# Designing a nanobody against bacterial phosphoheptose isomerase

Target, phosphoheptose isomerase: MDQSFVERRIRHSIEVKHRLLQDFSEQIFTIGQALIGCIASGGKILFCGNGGSAADAQHLAAELVVKLGRERRALPAVALTTDSSILTAAANDFSYDGVFARQVQALGRAGDALIGISTSGNSENVRRAIVAAQEQGMVSVALLGKDGGAIRELASHSLVVPDSDTQRIQESHLLVGHIWMEMIDASLEQE

Starting nanobody, numbered sequentially along its chain: DVQLVESGGGLVQPGGSLRLSCAASGFTERLGAMGWFRQAPGKEREFIGAIFRVPNVAFYAVSVKGRFTISRDNSKNTLYLQMNSLRPEDTAVYYCAAVGRGASNYGGFNYWGQGTLVTVSS

Modelled complex:
């Protein structure tokens, strides 16, 4: 193993971001506008995902509830990945496939938004959360990778990062998530 | 107080089109999202789609995506539903609904119209 191992991965990350800039900027903007509309209308944003995407969910929720940069009002957001009592009870009493959907059913209201994060596009618990969000009349956003999997066609908006490497996909999901948080913050400076 | 009044319902043949309107009056400046729901006989009320006031961005239920278009004229406080490629299963009473802005309105759509009947039948 030599330094070229590191360089190839950095170059790969840059190439994916070039693809996002070239082919996905309009879609990222459109989704961000929907999230702004949700917040401006008094809605909340729910986040879910597994593993590193569960960490991304709570990361992004914190940037809304607390702040991203400049002082502004607290914004309503919840990561569905953090309450161990809910997660363990739902998994024990029903199934882990339903742990996020159950919370969407309990907490989601029409005009709210769900951001479901699945690098494969095939995480069943994320798929069920997206279905539940649709049934609740929420904006449903899927952050996906690879070919977008089964989730791609279910959400109101699906962003499919054009790569097969989970690590490169997750980096891109957080990049896009931060852009959306920055867009929401910028929209509030005009209030 | 906010009042919502739907109009434009009627009988239409399968494959046809119909446009519904919803006039909002009262404290309309505090309205955020406005949207459409429908209720078929013997079924629960179904979300169709909604549009935010600012930015003016719409989102739809999967069942109507690509066939229905929601638009909103903020200057007239009027919401529209353009329904194309209508099917018999679209037969329902269509309700206009709105979300009030502010902390107390985080519970979803809290203003409702009386409904207008749409029948899709050969």
């Amino acid at each position: 193993m030599d330094q070229s191992f590191v360089e190839r991965r950095i170059r790969h990350s840059i190439e994916v971001k070039h693809r996002l800039l070239q082919d996905f900027s309009e879609q990222i903007f459109t989704i961000g506008q929907a999230l702004i509309g949700c917040i401006a209308s008094g809605g909340k944003i729910l986040f879910c995902g597994n593993g590193g995407s569960a960490a991304d969910a709570q990361h992004l929720a914190a940037e809304l509830v607390v702040k991203l940069g400049r002082e502004r009002r607290a914004l309503p957001a919840v990561a569905l990945t953090t309450d161990s009592s809910i997660l363990t009870a739902a998994a024990n009493d029903f199934s882990y496939d339903g742990v996020f959907a159950r919370q969407v059913q309990a907490l989601g209201r029409a005009g709210d938004a769900l951001i479901g994060i699945s690098t494969s596009g095939n995480s069943e618990n994320v798929r069920r959360a997206i279905v539940a969000a649709q049934e609740q009349g929420m904006v449903s956003v899927a952050l996906l990778g690879k070919d977008g999997g089964a989730i791609r066609e279910l959400a109101s908006h699906s962003l499919v990062v054009p790569d097969s490497d989970t690590q490169r996909i997750q980096e891109s999901h957080l990049l896009v998530g931060h852009i959306w948080m920055e867009m929401i913050d910028a929209s509030l400076e005009q209030e | 107080d906010v009042q919502l009044v739907e109009s434009g319902g009627g009988l239409v043949q399968p494959g046809g089109s119909l446009r519904l309107s919803c006039a909002a009056s009262g404290f309309t400046e505090r309205l955020g999202a406005m949207g459409w729901f429908r209720q078929a006989p013997g079924k629960e009320r179904e979300f169709i789609g909604a549009i935010f006031r600012v930015p003016n961005v719409a989102f739809y239920a999967v069942s109507v995506k690509g066939r229905f278009t929601i638009s909103r004229d903020n200057s007239k406080n009027t919401l529209y539903l353009q329904m194309n490629s209508l099917r018999p299963e679209d037969t329902a009473v269509y309700y206009c609904a709105a979300v009030g802005r502010g902390a107390s309105n985080y519970g979803g759509f809290n203003y409702w119209g009386q409904g207008t009947l749409v029948t899709v039948s050969s």

All structures and binding effects described here are computed predictions, not measurements.

## CDR1 and CDR3

Q: The binder's Ala33 and Gly100 only graze target Ser41. What happens with leucine in place of Ala33 and serine in place of Gly100?

A: Predicted affinity increases greatly, and this variant becomes the running best. Leu33 meets target Ala110, binder Phe52 gains target Gly111, and Ser100 makes no lasting contact. The larger leucine probably fills a gap, though neither change is tested alone.

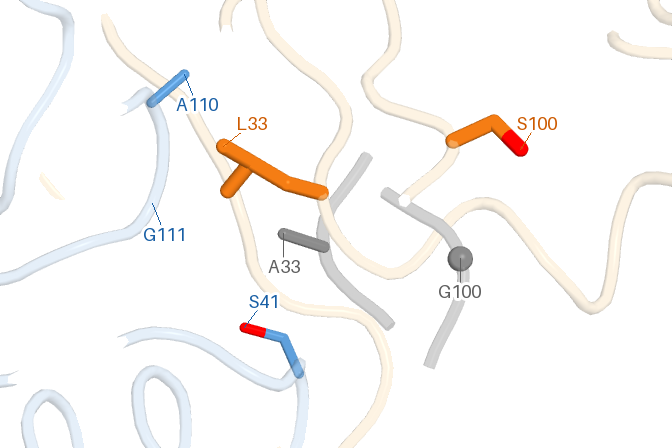
Leucine in place of Ala33 and serine in place of Gly100, with old side chains gray, new ones orange, and target Ser41, Ala110 and Gly111 blue. Here and below, any dashes link polar atoms that lie close in one sampled model; the text counts only contacts that most of the models share.

## CDR2 and the neighboring loops

Q: Binder Phe52 lies against target Gly37, Cys38, Ser41, Gly111 and Val139, while Val54 brushes target Gly37 and Ala40. What about leucine in place of both Phe52 and Val54?

A: The variant scores far below the running best and is dropped. It has no reliable pose, so contacts cannot explain the loss. Leucine may be a poor substitute for a broad, flat ring.

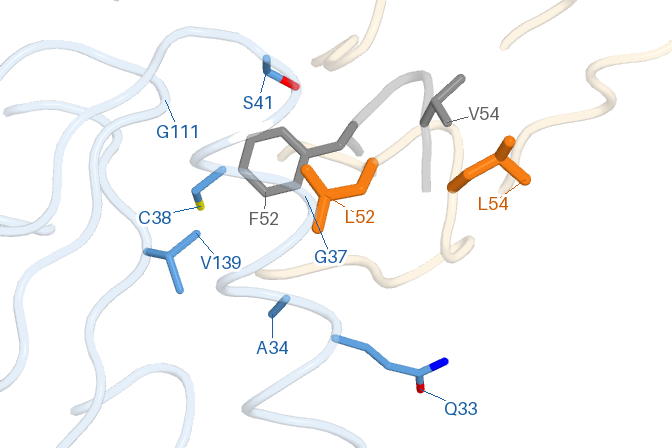
Leucine in place of Phe52 and Val54, with target Gly37, Cys38, Ser41 and Val139.

Q: Binder Gly32 and Asn105 lightly touch target Ser41 and Arg109, respectively, and Phe109 rests on target Ala110. What follows from lysine in place of Gly32, proline in place of Asn105 and tryptophan in place of Phe109?

A: Predicted affinity is about unchanged, and the running best stays. Lys32 settles against target Ser41, Pro105 has no stable contact, and Trp109 keeps target Ala110. The changes may each matter little, or may cancel.

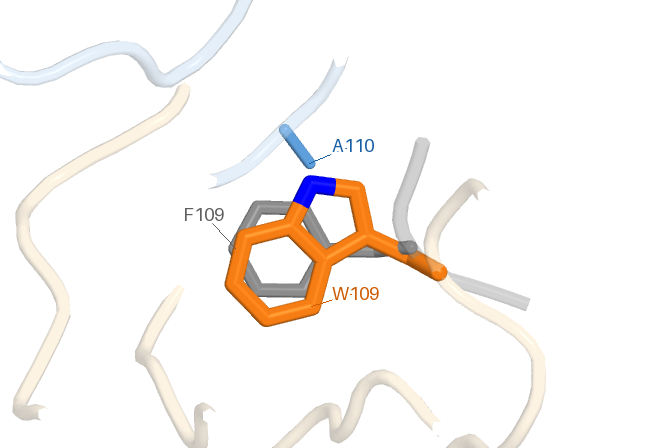
Tryptophan in place of Phe109, beside target Ala110.

Q: Binder Gly32 grazes target Ser41, Phe52 covers the patch around target Cys38, and Pro55 contacts target Ile36 and Gly37. How do lysine in place of Gly32, tyrosine in place of Phe52 and asparagine in place of Pro55 fare?

A: The calculation favors this variant, the new running best. Lys32, Tyr52 and Asn55 hydrogen-bond to the target backbone at Ser41, Gly111 and Gln33, respectively, and the ring keeps its packing. Binder Val54 also gains target Ala40, and the backbone of Val62 bonds to target Gln134. Adding hydrogen bonds while preserving the ring probably helps.

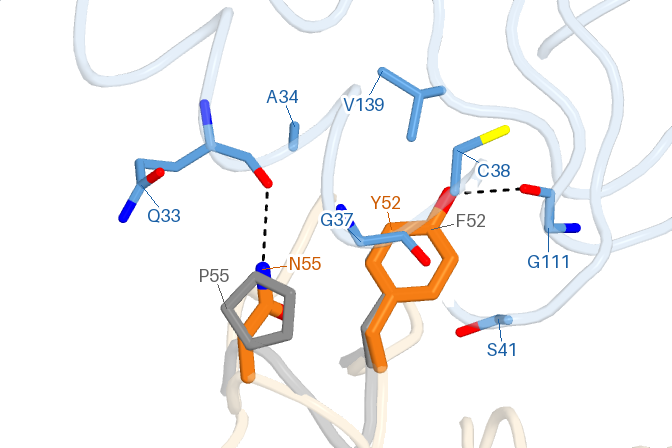
Tyrosine in place of Phe52 and asparagine in place of Pro55, with target Gln33, Gly37 and Gly111.

Q: Binder Tyr52 and Asn55 bond to the target backbone at Gly111 and Gln33. What comes of phenylalanine in place of Tyr52 and tyrosine in place of Asn55?

A: Predicted affinity decreases sharply, so neither change is kept. Phe52 retains the packing and Tyr55 leans on target Ile36, but both hydrogen bonds vanish. Nonpolar contact apparently does not make up for them.

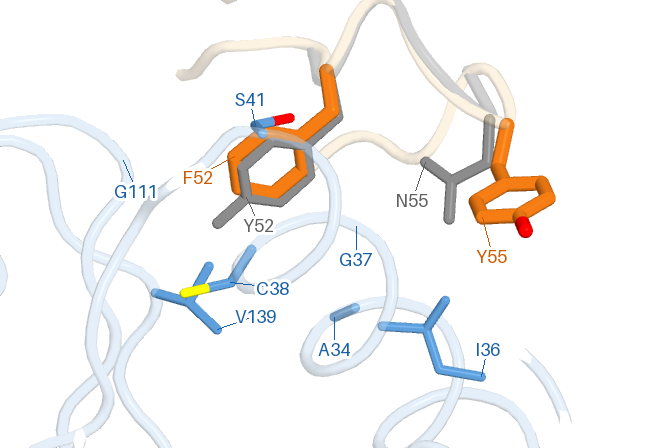
Phenylalanine in place of Tyr52 and tyrosine in place of Asn55, with target Ile36, Gly37 and Gly111.

Q: Binder Tyr52 covers the patch around target Cys38 and Gly111, and the backbone of Tyr106 bonds to target Arg109. What about lysine in place of Tyr52 and asparagine in place of Tyr106?

A: The calculation strongly disfavors the pair, which is discarded. No dependable pose emerges, so a need for the ring at binder position 52 remains an inference.

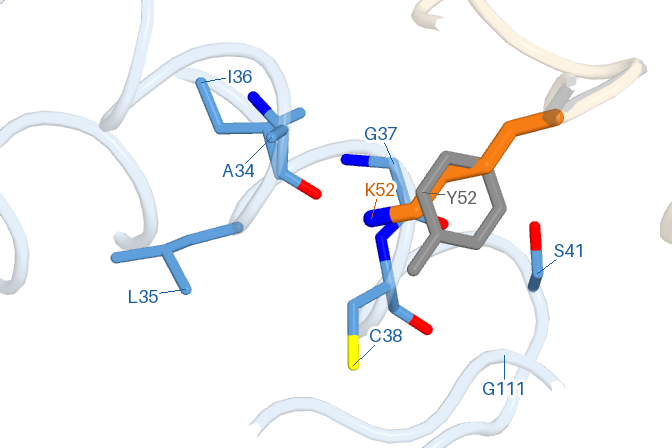
Lysine in place of Tyr52, laid onto the earlier pose, with target Gly37, Cys38, Ser41 and Gly111.

Q: Binder Asn55 bonds to target Gln33, Val57 sits against target Gln33 and Ala34, and Tyr106 bonds to target Arg109. What happens with methionine in place of Asn55, isoleucine in place of Val57 and glutamine in place of Tyr106?

A: This variant scores below the running best, which stands. Met55 trades the hydrogen bond for contact with target Ile36, Ile57 keeps the same partners, and Gln106 only skims target Arg109. Binder Lys32 loses its packing and Val62 its bond. The lost hydrogen bonds may contribute.

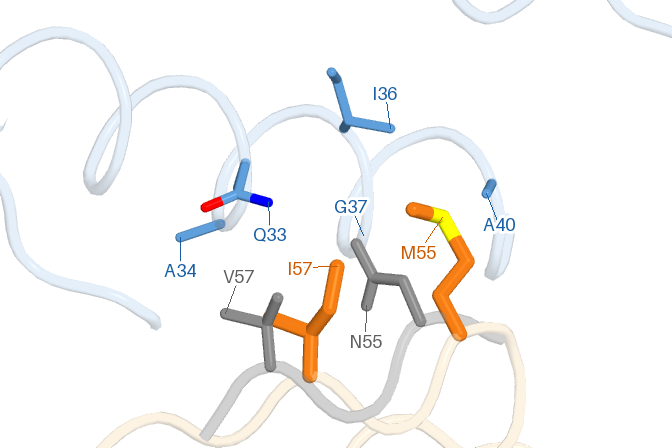
Methionine in place of Asn55 and isoleucine in place of Val57, with target Gln33, Ala34 and Ile36.

Q: Binder Lys32 and Asn55 bond to the target backbone at Ser41 and Gln33. How do histidine in place of Lys32 and phenylalanine in place of Asn55 compare?

A: Predicted affinity decreases, and the variant is set aside. His32 touches target Ser41 and Phe55 touches target Gln33 and Ile36, but neither hydrogen-bonds. Binder Leu33, Val54 and Tyr60 also lose contacts, suggesting that the rings disturb the wider fit.

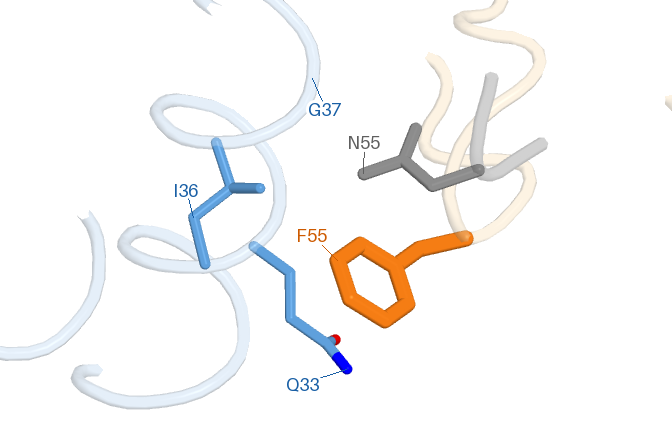
Phenylalanine in place of Asn55, with target Gln33, Ile36 and Gly37.

Q: Binder Tyr52 spans the patch around target Cys38, and Val57 contacts target Gln33 and Ala34. What results from tryptophan in place of Tyr52 and glutamate in place of Val57?

A: The pair scores far below the running best and is dropped. There is no trustworthy pose to interpret. Tryptophan may be too large, or glutamate's charge costly to bury.

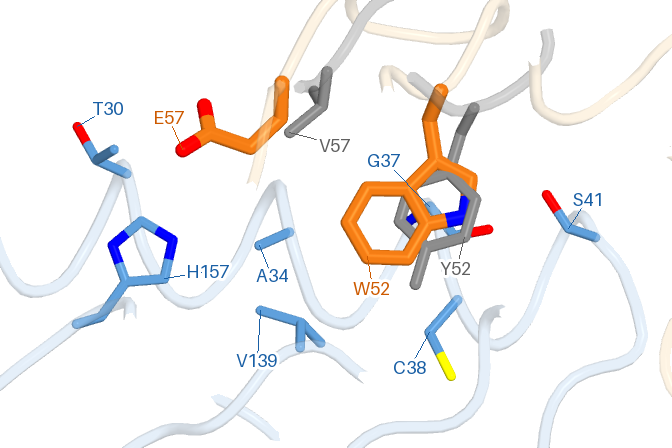
Tryptophan in place of Tyr52 and glutamate in place of Val57, with target Ala34, Cys38 and Val139.

Q: Binder Lys32 touches and bonds to target Ser41, while Asn105 grazes target Gly42 and Arg109. What about leucine in place of Lys32 and glutamine in place of Asn105?

A: The variant scores about level with the running best, which is retained. Leu32 contacts target Ser41 without a hydrogen bond, and Gln105 brushes target Arg109. The lysine's bond therefore seems dispensable.

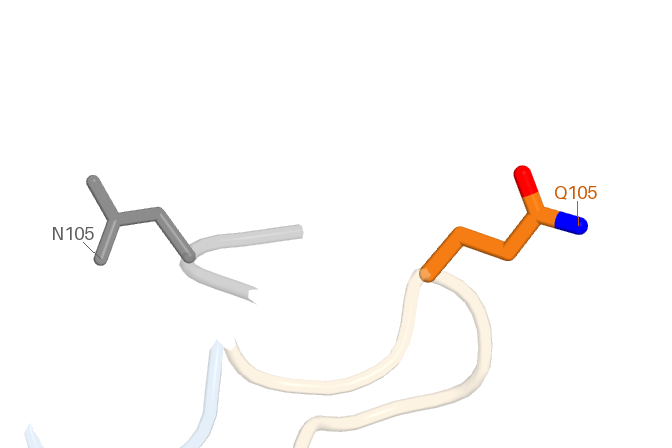
Glutamine in place of Asn105, with the old binder laid onto the new pose and no target residue close enough to draw.

## CDR2 at the target's strand

Q: Binder Phe59 lies across target Gly137, Met138 and Val139, and Asn105 skims target Gly42 and Arg109. What do valine in place of Phe59 and glutamate in place of Asn105 do?

A: Predicted affinity decreases greatly, and both are discarded. Val59 reaches only target Val139, and Glu105 has no lasting contact. Binder Leu33 loses its packing and Val62 its bond. The missing ring is a likely cause, though the new charge may contribute.

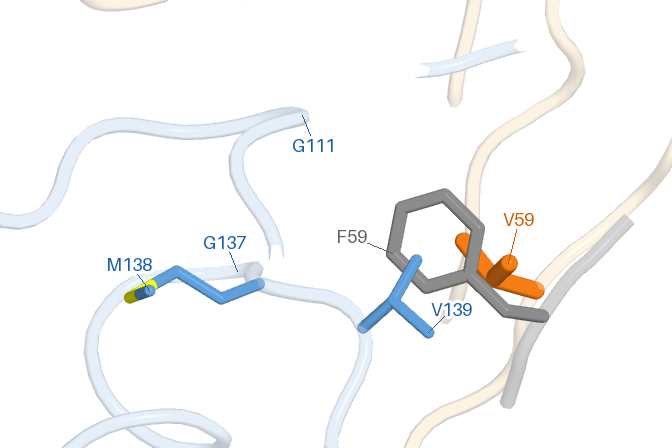
Valine in place of Phe59, with target Gly137, Met138 and Val139.

Q: Binder Leu33 contacts target Ala110, Val57 meets target Gln33 and Ala34, and Phe59 covers target Gly137 to Val139. What follows from threonine in place of Leu33, tryptophan in place of Val57 and tyrosine in place of Phe59?

A: The variant is strongly disfavored by the calculation and is not kept. Trp57 adds target Thr30 and His157, and Tyr59 bonds to the target backbone at Gly111 and Gly137. However, Thr33 loses target Ala110, and binder Tyr60 and Val62 lose backbone bonds to target Ser156 and Gln134. Local gains apparently cost more elsewhere.

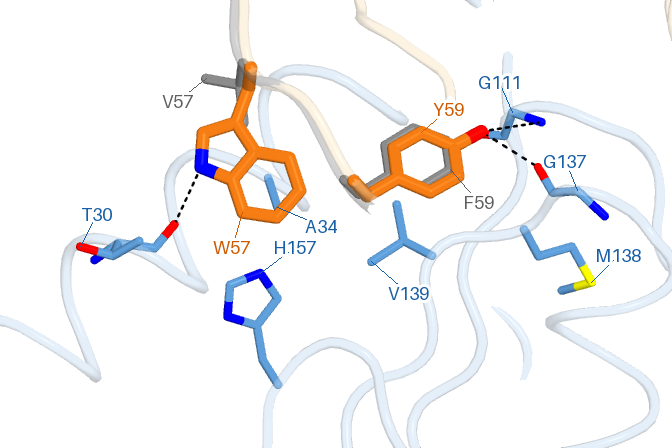
Tryptophan in place of Val57 and tyrosine in place of Phe59, with target Thr30, Gly111, Gly137 and His157.

## CDR3 and the other loops

Q: Binder Asn55 bonds to target Gln33, and the backbone of Tyr106 to target Arg109. How do glutamine in place of Asn55 and valine in place of Tyr106 fare?

A: They score far below the running best, which stays. Gln55 rests on target Ile36 and Gly37 without the bond, and Val106 makes no stable contact. Glutamine's extra carbon may misplace the amide, although valine could share the blame.

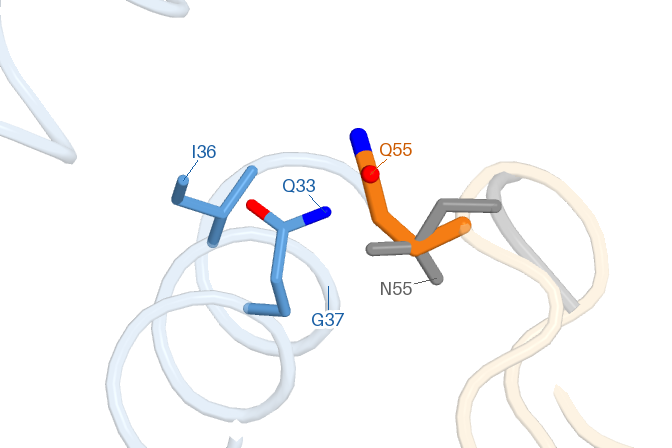
Glutamine in place of Asn55, with target Gln33, Ile36 and Gly37.

Q: Binder Tyr106 bonds through its backbone to target Arg109, while binder Asn110 has no steady partner on the target. What about arginine in place of Tyr106 and aspartate in place of Asn110?

A: Predicted affinity increases, making this the running best. Neither new residue touches the target consistently, so their contacts do not explain the gain. The bond to target Arg109 appears unnecessary.

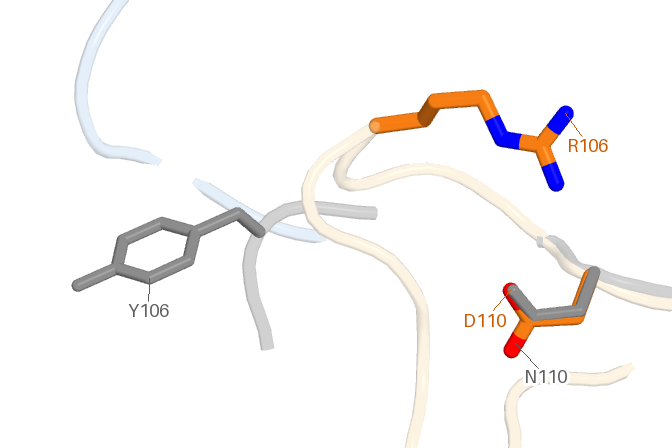
Arginine in place of Tyr106 and aspartate in place of Asn110, with the old binder laid onto the new pose and no target residue close enough to draw.

Q: Binder Leu33 and Phe109 both press against target Ala110. What happens with histidine in place of Leu33 and valine in place of Phe109?

A: The calculation disfavors this variant, and the running best stands. His33 shifts to target Gly111, and Val109 makes no lasting contact. Losing the nonpolar cover over target Ala110 probably accounts for the decrease.

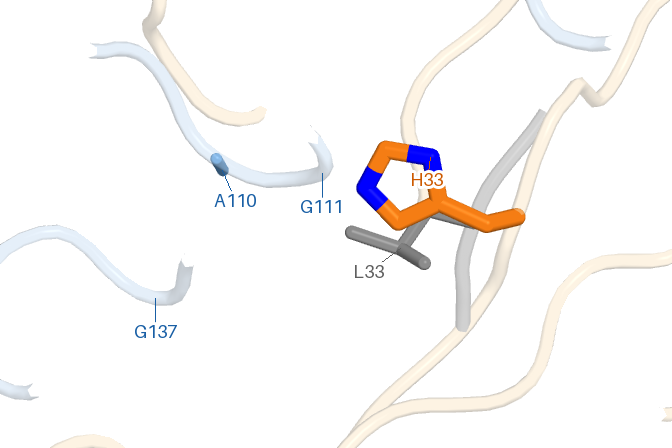
Histidine in place of Leu33, with target Ala110, Gly111 and Gly137.

## The whole interface

The overall best design scores far above the start and carries the new residues Lys32, Leu33, Tyr52, Asn55, Ser100, Arg106 and Asp110.

Its sequence: DVQLVESGGGLVQPGGSLRLSCAASGFTERLKLMGWFRQAPGKEREFIGAIYRVNNVAFYAVSVKGRFTISRDNSKNTLYLQMNSLRPEDTAVYYCAAVSRGASNRGGFDYWGQGTLVTVSS

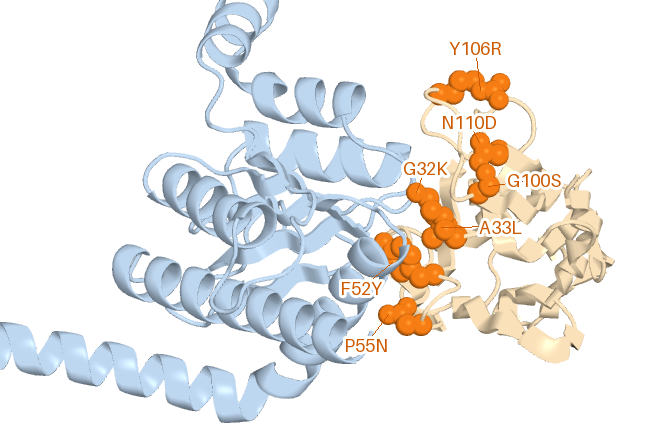
The final complex, with the target pale blue, the binder pale orange and side chains that differ from the start as orange spheres.

Every variant combines changes, so preferences at single positions are inferred. The predictions favor two aromatic rings on the binder: Tyr52, covering target Gly37, Cys38, Ser41 and Val139 while bonding to the backbone of target Gly111, and Phe59, covering target Gly137 to Val139. They also favor the short amide of Asn55 at target Gln33, compact Val57 beside target Ala34, and nonpolar Leu33 and Phe109 around target Ala110. Binder positions 32 and 105 tolerate some variety, and Arg106 with Asp110 is favored for unclear reasons.

The predictions disfavor variants with a nonaromatic or oversized residue at binder position 52, a longer one at 55, a small one at 59, or less nonpolar cover over target Ala110. They also disfavor new contacts gained at the expense of the framework's hydrogen bonds to target Gln134 and Ser156.